The target is a RadC-like JAB domain-containing protein from Bacteroidota.

Target sequence: MTASQTASQFKVTEVELVYRNKVHPSERVRINKSEIAYQVLKSTWNENRIGLVEEFKILLLDLRNNCLGISEIASGGMTMVSVDPALIYATALKAKANKIILAHNHPTAHLDPSEADIDLTNKLAQGGEILGLKVVEHIILSSHGYYSMADHGWIP

Starting minibinder sequence: MSRRRKKLNEEDVELVIEILLVLVEEFGIDDPEDEAFRRVLDRFRRKYGADEEVIRRILEEVERRASQ

The two are predicted to dock like this:
């Protein structure tokens, strides 16, 4: 949809989200471990941007943890990424997902989750339970590694 | 089986409206019978016990915002 900084009689904000799902069903990977989630995210993340810009993406899973796709939810400038819960949920519903893995990068490679990351994860998990969309993981990644919030007990 | 329904509040109604609006505006859905649309409304109805009047008002508000 047309967006954002368009300024006219009908100013329509364009949401800068790119949904790319090119994986054929027979090629879907099953993501049942944090390391596998990281490998999928790292292999699809733009390596020229992972150290420069915060981006927030989601992996969309069915009930058997098969990856249905990856969606770019937000791309911040040089600072904190603003994440819209309604967009996350709508995207997951449209993709017929049952589970969501949250992901974002830290350009500085400091991988510990911030308080904001923890609060966002809890908020999204709570809303997801209402909608039947289980948040099962939040991966924080850099060009050199990752931190699994699920492995460290942060997923409620 | 006994069911407990969460009391409907303004924040939850607004979230549902926003989700449906994204489905309309970003994914081009304008049919309330679309599976994604129905999934949201069915879960909202089940969780909060929203009656047909509440659902109708939600849909009217989505249509109103989408036409802006």
């Amino acid at each position: 949809m047309t967006a954002s900084q368009t300024a006219s009689q009908f100013k329509v904000t364009e949401v800068e989200l790119v949904y790319r799902n090119k994986v054929h069903p027979s090629e879907r990977v099953r993501i049942n471990k944090s390391e596998i989630a990281y490998q999928v995210l790292k292999s699809t993340w733009n390596e020229n941007r992972i150290g420069l810009v915060e981006e927030f993406k989601i992996l969309l899973l069915d009930l058997r943890n098969n990856c249905l796709g990856i969606s770019e939810i937000a791309s911040g400038g040089m600072t904190m990424v603003s994440v819209d819960p309604a967009l996350i949920y709508a995207t997951a519903l449209k993709a017929k997902a049952n589970k969501i893995i949250l992901a974002h990068n830290h350009p500085t490679a400091h991988l510990d989750p911030s308080e904001a990351d923890i609060d966002l994860t809890n908020k999204l998990a709570q809303g997801g339970e209402i909608l039947g969309l289980k948040v099962v993981e939040h991966i924080i990644l850099s060009s050199h590694g990752y931190y699994s919030m699920a492995d460290h007990g942060w997923i409620p | 089986m006994s069911r407990r329904r969460k009391k409907l509040n303004e924040e939850d109604v607004e979230l549902v409206i926003e989700i449906l609006l994204v489905l309309v505006e970003e994914f081009g859905i304008d049919d309330p019978e679309d599976e994604a649309f129905r999934r949201v409304l069915d879960r909202f109805r089940r969780k909060y016990g929203a009656d047909e009047e509440v659902i109708r008002r939600i849909l009217e508000e989505v249509e109103r915002r989408a036409s802006q």

All structures and binding outcomes described here are computed, and none has been measured.

The first variant changes valine 40 to histidine in the binder's second helix, and the predicted effect is negative. Val40 packs against the target's Leu93 in the starting design, whereas the variant has no reliable modelled pose. A larger, more polar ring probably suits this hydrophobic contact poorly, and the starting design remains the baseline.

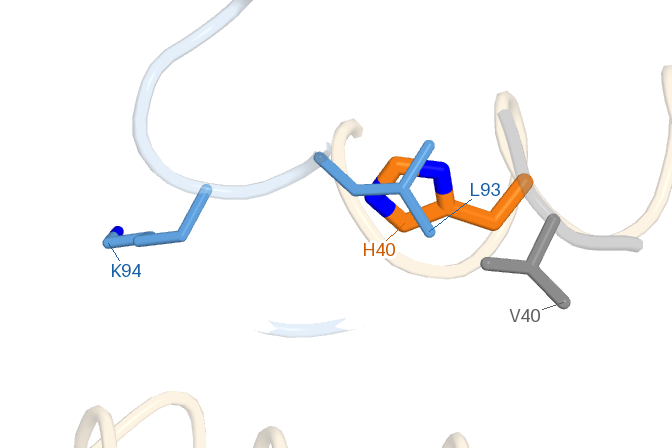
Valine 40 to histidine near target Leu93 and Lys94, with the variant laid onto the earlier pose (old side chain gray, new one orange, target residues blue). Here and below, any dashes link polar atoms that lie close in one sampled model; only those that persist from model to model count as bonds in the text.

Mutating valine 22 to threonine in the binder's first helix leaves predicted binding about the same. Both side chains rest on the target's Leu87 and Ala90. Threonine has nearly the shape of valine, which suggests that fit matters more here than a wholly nonpolar surface. Val22 stays.

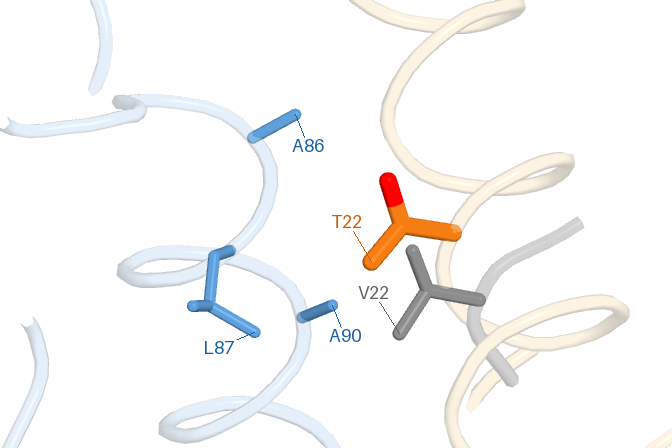
Valine 22 to threonine, with target Ala86, Leu87 and Ala90.

Changing phenylalanine 27 to leucine, also in the first helix, is predicted to weaken binding. The binder's ring lies against target Ala90, Thr91 and Lys94, and with leucine the complex cannot be modelled with confidence. Leucine is hydrophobic too, but may lack the broad, flat face needed to cover these residues. Phe27 is retained.

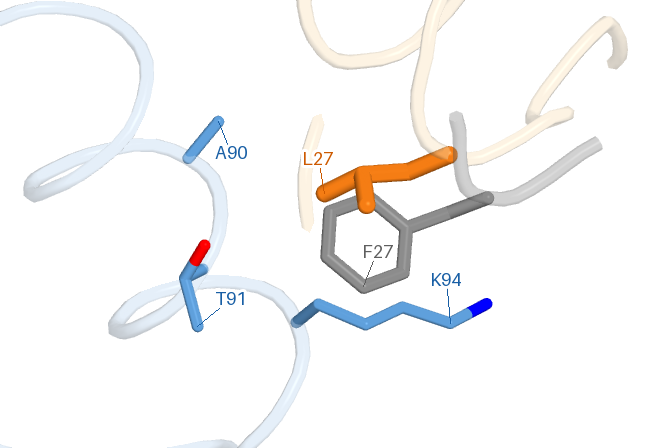
Phenylalanine 27 to leucine, with target Ala90, Thr91 and Lys94.

With glutamate 18 changed to leucine in the first helix, the modelled interaction gets weaker. The binder's Glu18 sits near the target's Asp84, so removing its negative charge might have relieved a repulsion, yet no dependable pose emerges. The position may prefer a polar side chain, although the contacts do not establish this. The mutation is dropped.

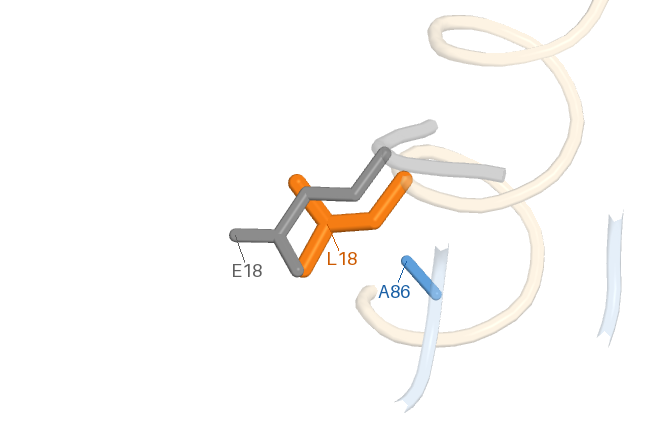
Glutamate 18 to leucine, with target Ala86.

The mutation of lysine 47 to alanine in the second helix is predicted to boost binding. The binder's Lys47 packs against target Ile130, which alanine only grazes, so added contact at this position cannot explain the gain. Alanine favors helices, and it may also help to remove a flexible, charged side chain from beside a hydrophobic one. This variant becomes the baseline.

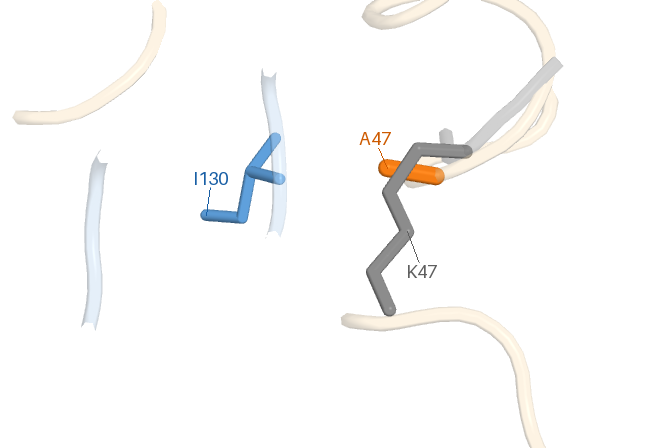
Lysine 47 to alanine, with target Ile130.

Changing glutamate 26 to asparagine in the first helix has a neutral predicted effect. Glu26 has no persistent partner on the target, while asparagine brushes target Leu17 and Val18. Elsewhere, binder Phe27 loses its packing with target Ala90, and binder Arg43 with target Gly132. These shifts bring no net benefit, and the baseline stands.

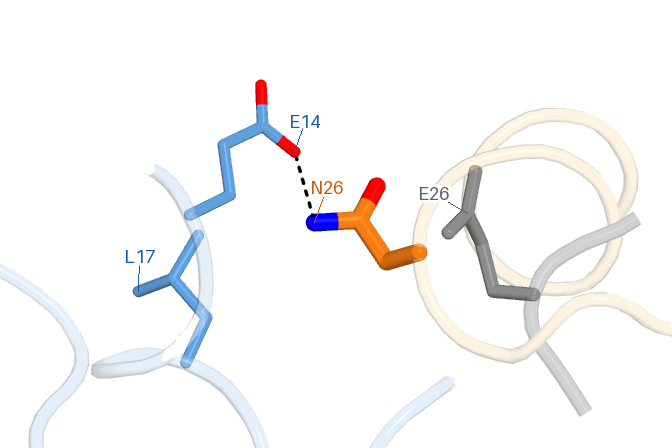
Glutamate 26 to asparagine, with target Glu14 and Leu17.

A variant combining lysine 6 to histidine, in the binder's N-terminal loop, with leucine 23 to methionine, in its first helix, is predicted to diminish binding. His6 gives up a faint contact with target Ile130, while Met23 packs on target Ala90 as leucine does. Binder Arg39 loses its hydrogen bond to the backbone of target Ala97 and approaches the like-charged Lys96, and binder Ala36 leaves target Leu93. These changes may outweigh the contacts that binder Arg43 gains with target Leu93 and Leu131, and the separation of binder Glu18 from target Asp84. The two mutations cannot be judged individually, and neither is kept.

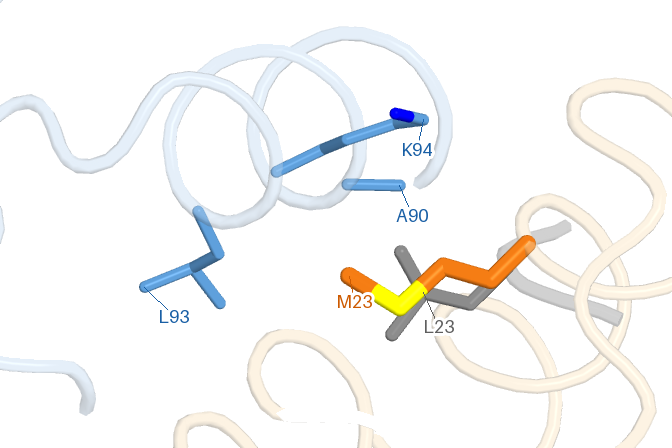
Leucine 23 to methionine, with target Ala90, Leu93 and Lys94.

For aspartate 34 to serine, in the loop between the binder's first two helices, the predicted effect is negative. Asp34 only lightly touches target Lys94 in the baseline, and serine makes no lasting contact. Packing is also lost between binder Ala36 and target Leu93, and between binder Arg43 and target Gly132. Aspartate may help position the second helix as well as offering a charge to Lys94, and it is retained.

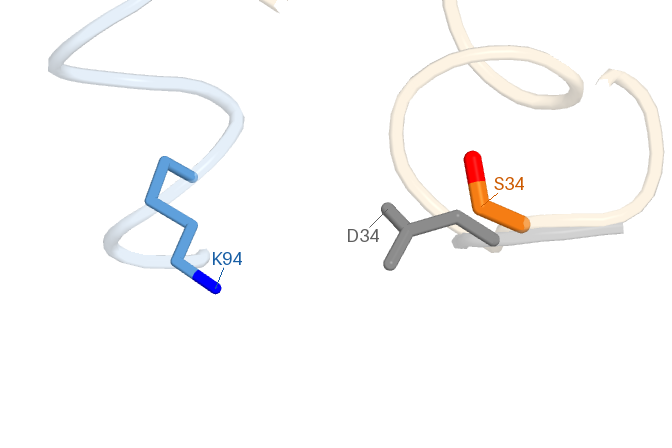
Aspartate 34 to serine, with target Lys94.

When lysine 6 to glycine is paired with aspartate 34 to glutamate, both in binder loops, the modelled interaction gets weaker. The longer Glu34 forms a salt bridge with target Lys94, but Gly6 loses the light touch on target Ile130, and binder Arg43 no longer packs on target Gly132. A new salt bridge therefore does not guarantee a predicted gain. Either mutation could be responsible, and both are discarded.

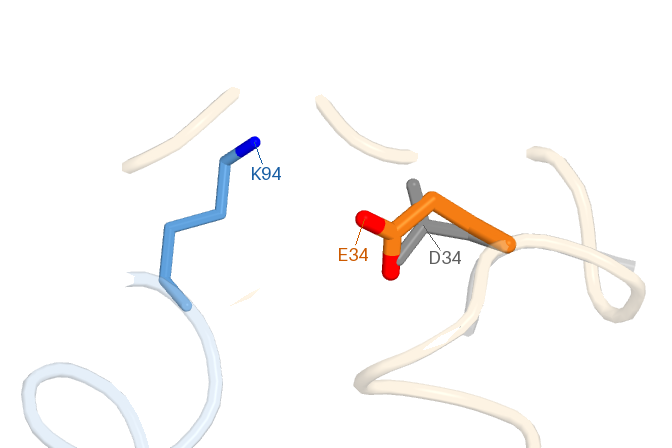
Aspartate 34 to glutamate, with target Lys94 and the old binder laid onto the new pose.

Together, alanine 36 to leucine and arginine 43 to tyrosine in the second helix are predicted to weaken binding greatly. In the baseline, Ala36 sits against target Leu93, and Arg43 lies along target Leu131 and Gly132. The variant yields no trustworthy pose. Leucine might crowd the first site, or a rigid ring might fit the second less well than flexible arginine, but the pair does not separate these possibilities. The baseline is unchanged.

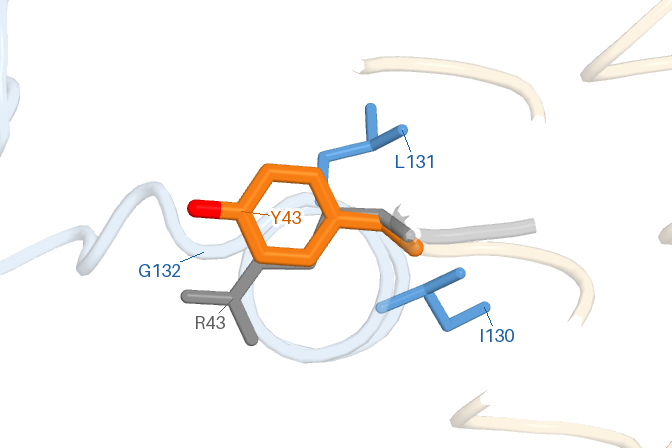
Arginine 43 to tyrosine, with target Ile130, Leu131 and Gly132.

Changing isoleucine 19 to threonine in the first helix is predicted to strengthen binding greatly. The binder's Ile19 packs against target Ala86, Tyr89, Ala90 and Leu131, and threonine keeps all but Ala86. Binder Asp12 now reaches target Ile130, binder Leu15 gains target Gly127 and Leu131, and binder Glu18 is no longer close to target Asp84. The smaller side chain plausibly lets the helix settle into a better fit, even though it is less hydrophobic. Thr19 joins Ala47 in the baseline.

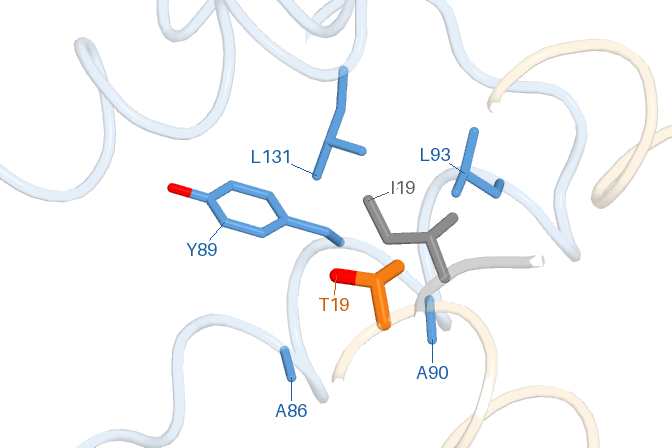
Isoleucine 19 to threonine, with target Ala86, Tyr89, Ala90, Leu93 and Leu131.

Predicted binding hardly moves when glutamate 26 is changed to aspartate in the first helix. The shorter side chain packs against target Leu17, where glutamate has no regular contact. As with asparagine, touching this part of the target seems to add little, and Glu26 stays.

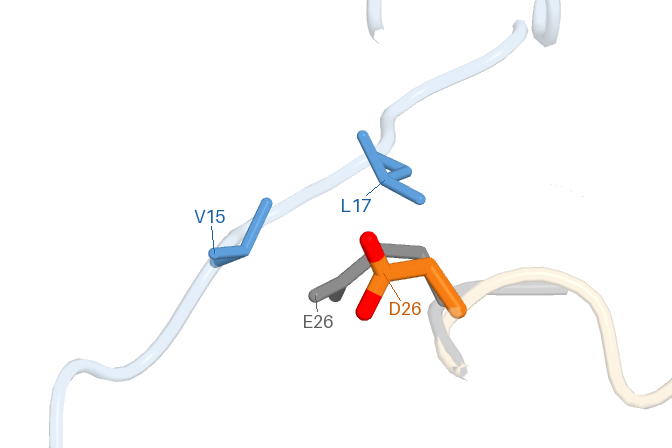
Glutamate 26 to aspartate, with target Val15 and Leu17.

For glutamate 25 to arginine in the first helix, combined with isoleucine 29 to valine in the following loop, the predicted effect is positive. Neither residue at binder position 25 contacts the target consistently, and valine skims target Lys94 just as isoleucine does. The gains lie elsewhere, as binder Leu23 packs against that lysine and binder Asp34 forms a salt bridge with it. The benefit thus appears indirect, perhaps through a shift of the loop, and cannot be assigned to one mutation. Both enter the baseline.

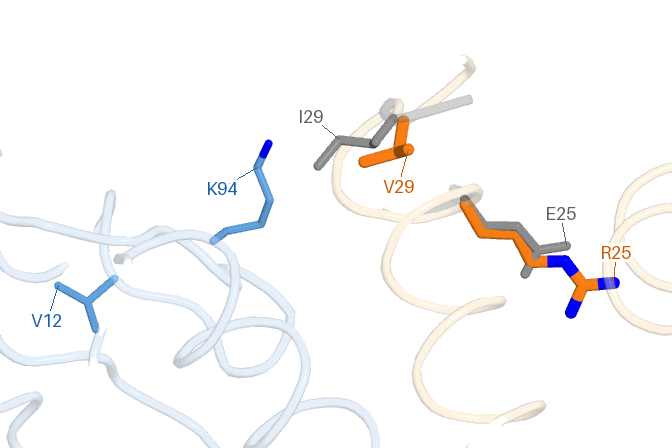
Glutamate 25 to arginine and isoleucine 29 to valine, with target Val12 and Lys94.

Reversing a charge in the N-terminal loop, arginine 5 to aspartate, leaves the modelled interaction essentially unchanged. Neither side chain engages the target steadily, which probably explains the indifference. The binder keeps Arg5.

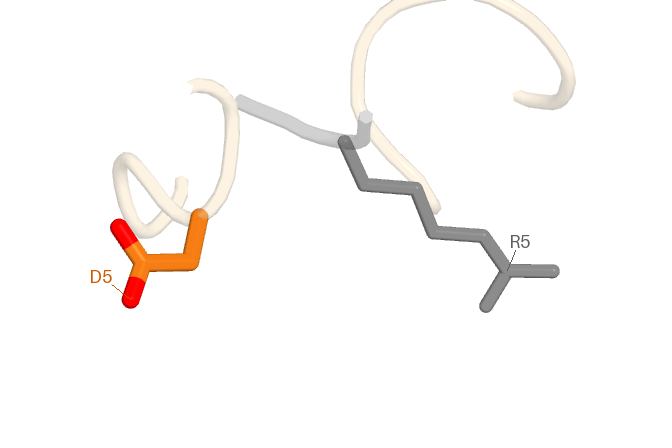
Arginine 5 to aspartate, with the old binder laid onto the new pose and no target residue near enough to draw.

Changing aspartate 42 to serine in the second helix makes no appreciable difference to predicted binding. Although its neighbor Arg43 is part of the interface, this binder position has no stable target contact with either residue. The mutation is not adopted.

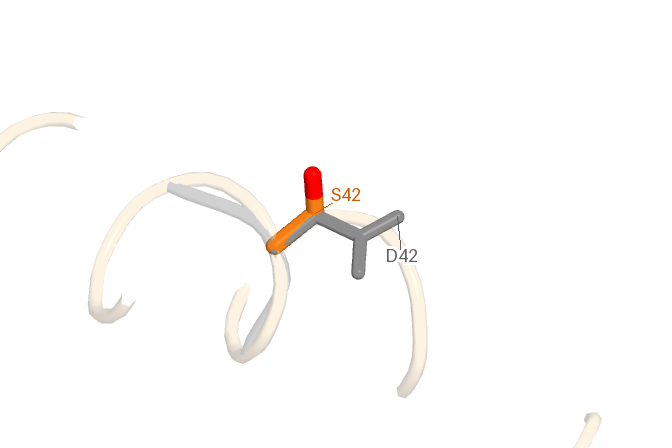
Aspartate 42 to serine, with the old binder laid onto the new pose and no target residue in range.

The predicted effect of phenylalanine 27 to tyrosine in the first helix is neutral. Tyrosine preserves the packing on target Ala90, Thr91 and Lys94, adds contact with target Leu17 and hydrogen bonds to Thr91. Taken with the leucine variant, this suggests that the aromatic ring is what matters. The new hydrogen bond may merely replace one made with water, and Phe27 remains.

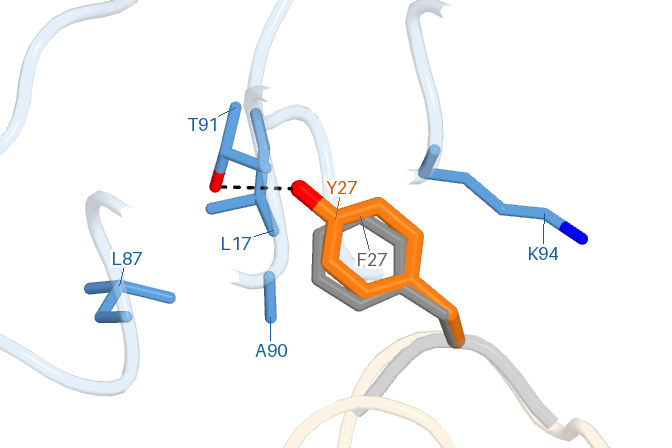
Phenylalanine 27 to tyrosine, with target Leu17, Leu87, Ala90, Thr91 and Lys94.

With glutamate 18 changed to glutamine in the first helix, the modelled interaction holds steady. Both residues make only glancing contact with target Ala86. The charge appears dispensable in this baseline, and the result fits the polar preference suggested by leucine in the starting design. Glu18 is kept.

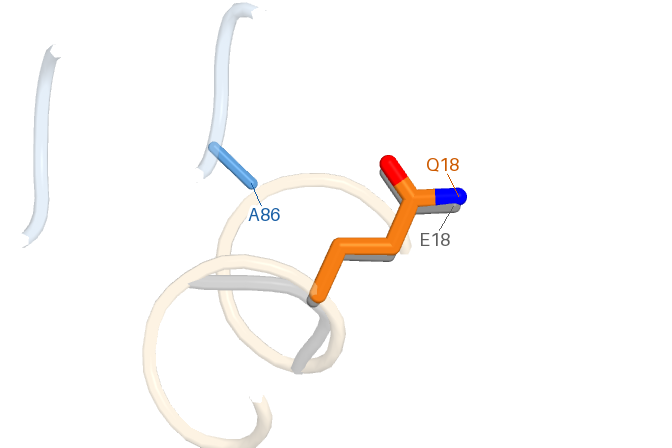
Glutamate 18 to glutamine, with target Ala86.

Mutating alanine 36 to glutamate in the second helix is predicted to leave binding much as it is. The side chain trades packing on target Leu93 for packing and a salt bridge with target Lys94, while binder Leu23 and Asp34 lose their contacts with that lysine. One set of partners seems simply to replace another, and the baseline keeps Ala36.

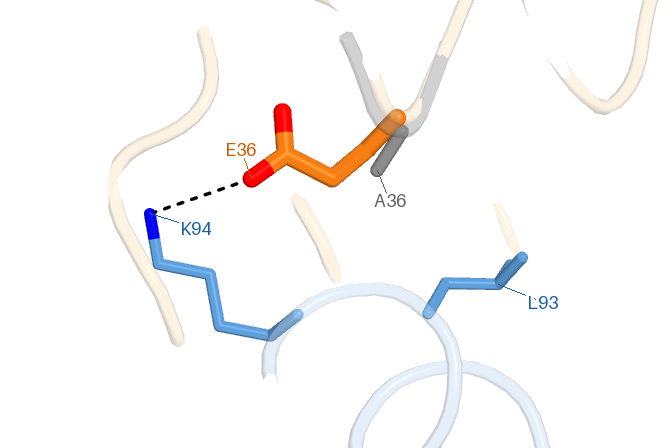
Alanine 36 to glutamate, with target Leu93 and Lys94.

Combining glutamate 18 to glutamine in the first helix with alanine 36 to threonine in the second is predicted to diminish binding. Gln18 still grazes target Ala86, and Thr36 still packs on target Leu93. However, binder Asp34 loses its salt bridge to target Lys94, and binder Arg39 loses both its packing on Leu93 and its hydrogen bond to the backbone of target Ala97. Since Gln18 alone is neutral, the likely cause is Thr36 or the combination, perhaps because a side chain branched near the backbone disturbs the helix. Neither mutation is carried forward.

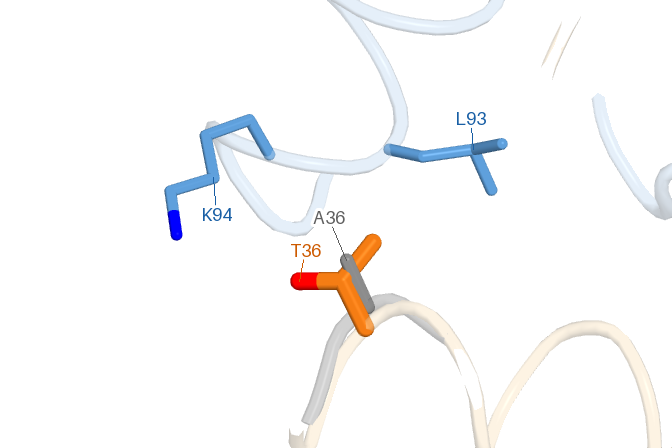
Alanine 36 to threonine, with target Leu93 and Lys94 and the old binder laid onto the new pose.

The best design overall carries isoleucine 19 to threonine, glutamate 25 to arginine, isoleucine 29 to valine and lysine 47 to alanine. Its interface is modelled with confidence, and it is predicted to bind far more strongly than the starting design.

Final sequence: MSRRRKKLNEEDVELVIETLLVLVREFGVDDPEDEAFRRVLDRFRRAYGADEEVIRRILEEVERRASQ

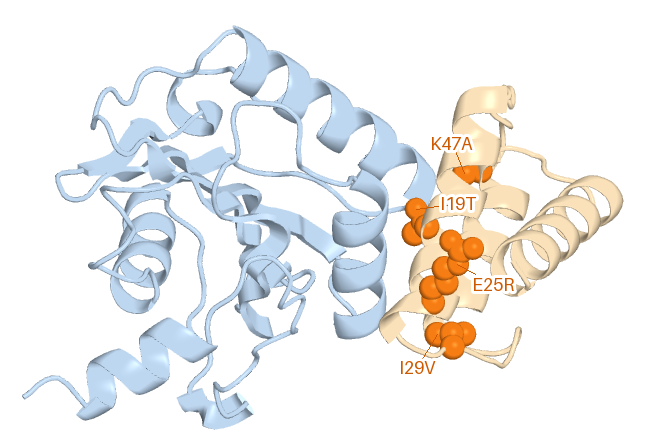
The final complex, with the target in pale blue, the binder in pale orange and the side chains that differ from the start as orange spheres.

The predictions favor a binder that closely covers the target's largely hydrophobic helical surface from Ala86 to Lys94, together with the patch from Gly127 to Gly132. On the binder's first helix, this means compact side chains at 19 and 22 (threonine at 19, valine or threonine at 22), leucines at 15 and 23, and an aromatic ring at 27 over target Ala90, Thr91 and Lys94. On the second, Ala36 and Val40 meet target Leu93, while Phe44 and Tyr48 cover target Ile130 and a small residue is preferred to lysine at 47. Around this core, binder Arg39 and Arg43 hydrogen bond to the target's backbone, and binder Asp34 and Glu35 pair with target Lys94 and Lys96.

The predictions disfavor leucine at binder positions 18 and 27, serine at 34, histidine at 40, and leucine at 36 together with tyrosine at 43. Threonine at 36 is also suspect. Additional hydrogen bonds or salt bridges offer little predicted benefit in themselves, especially when they come at the cost of existing contacts.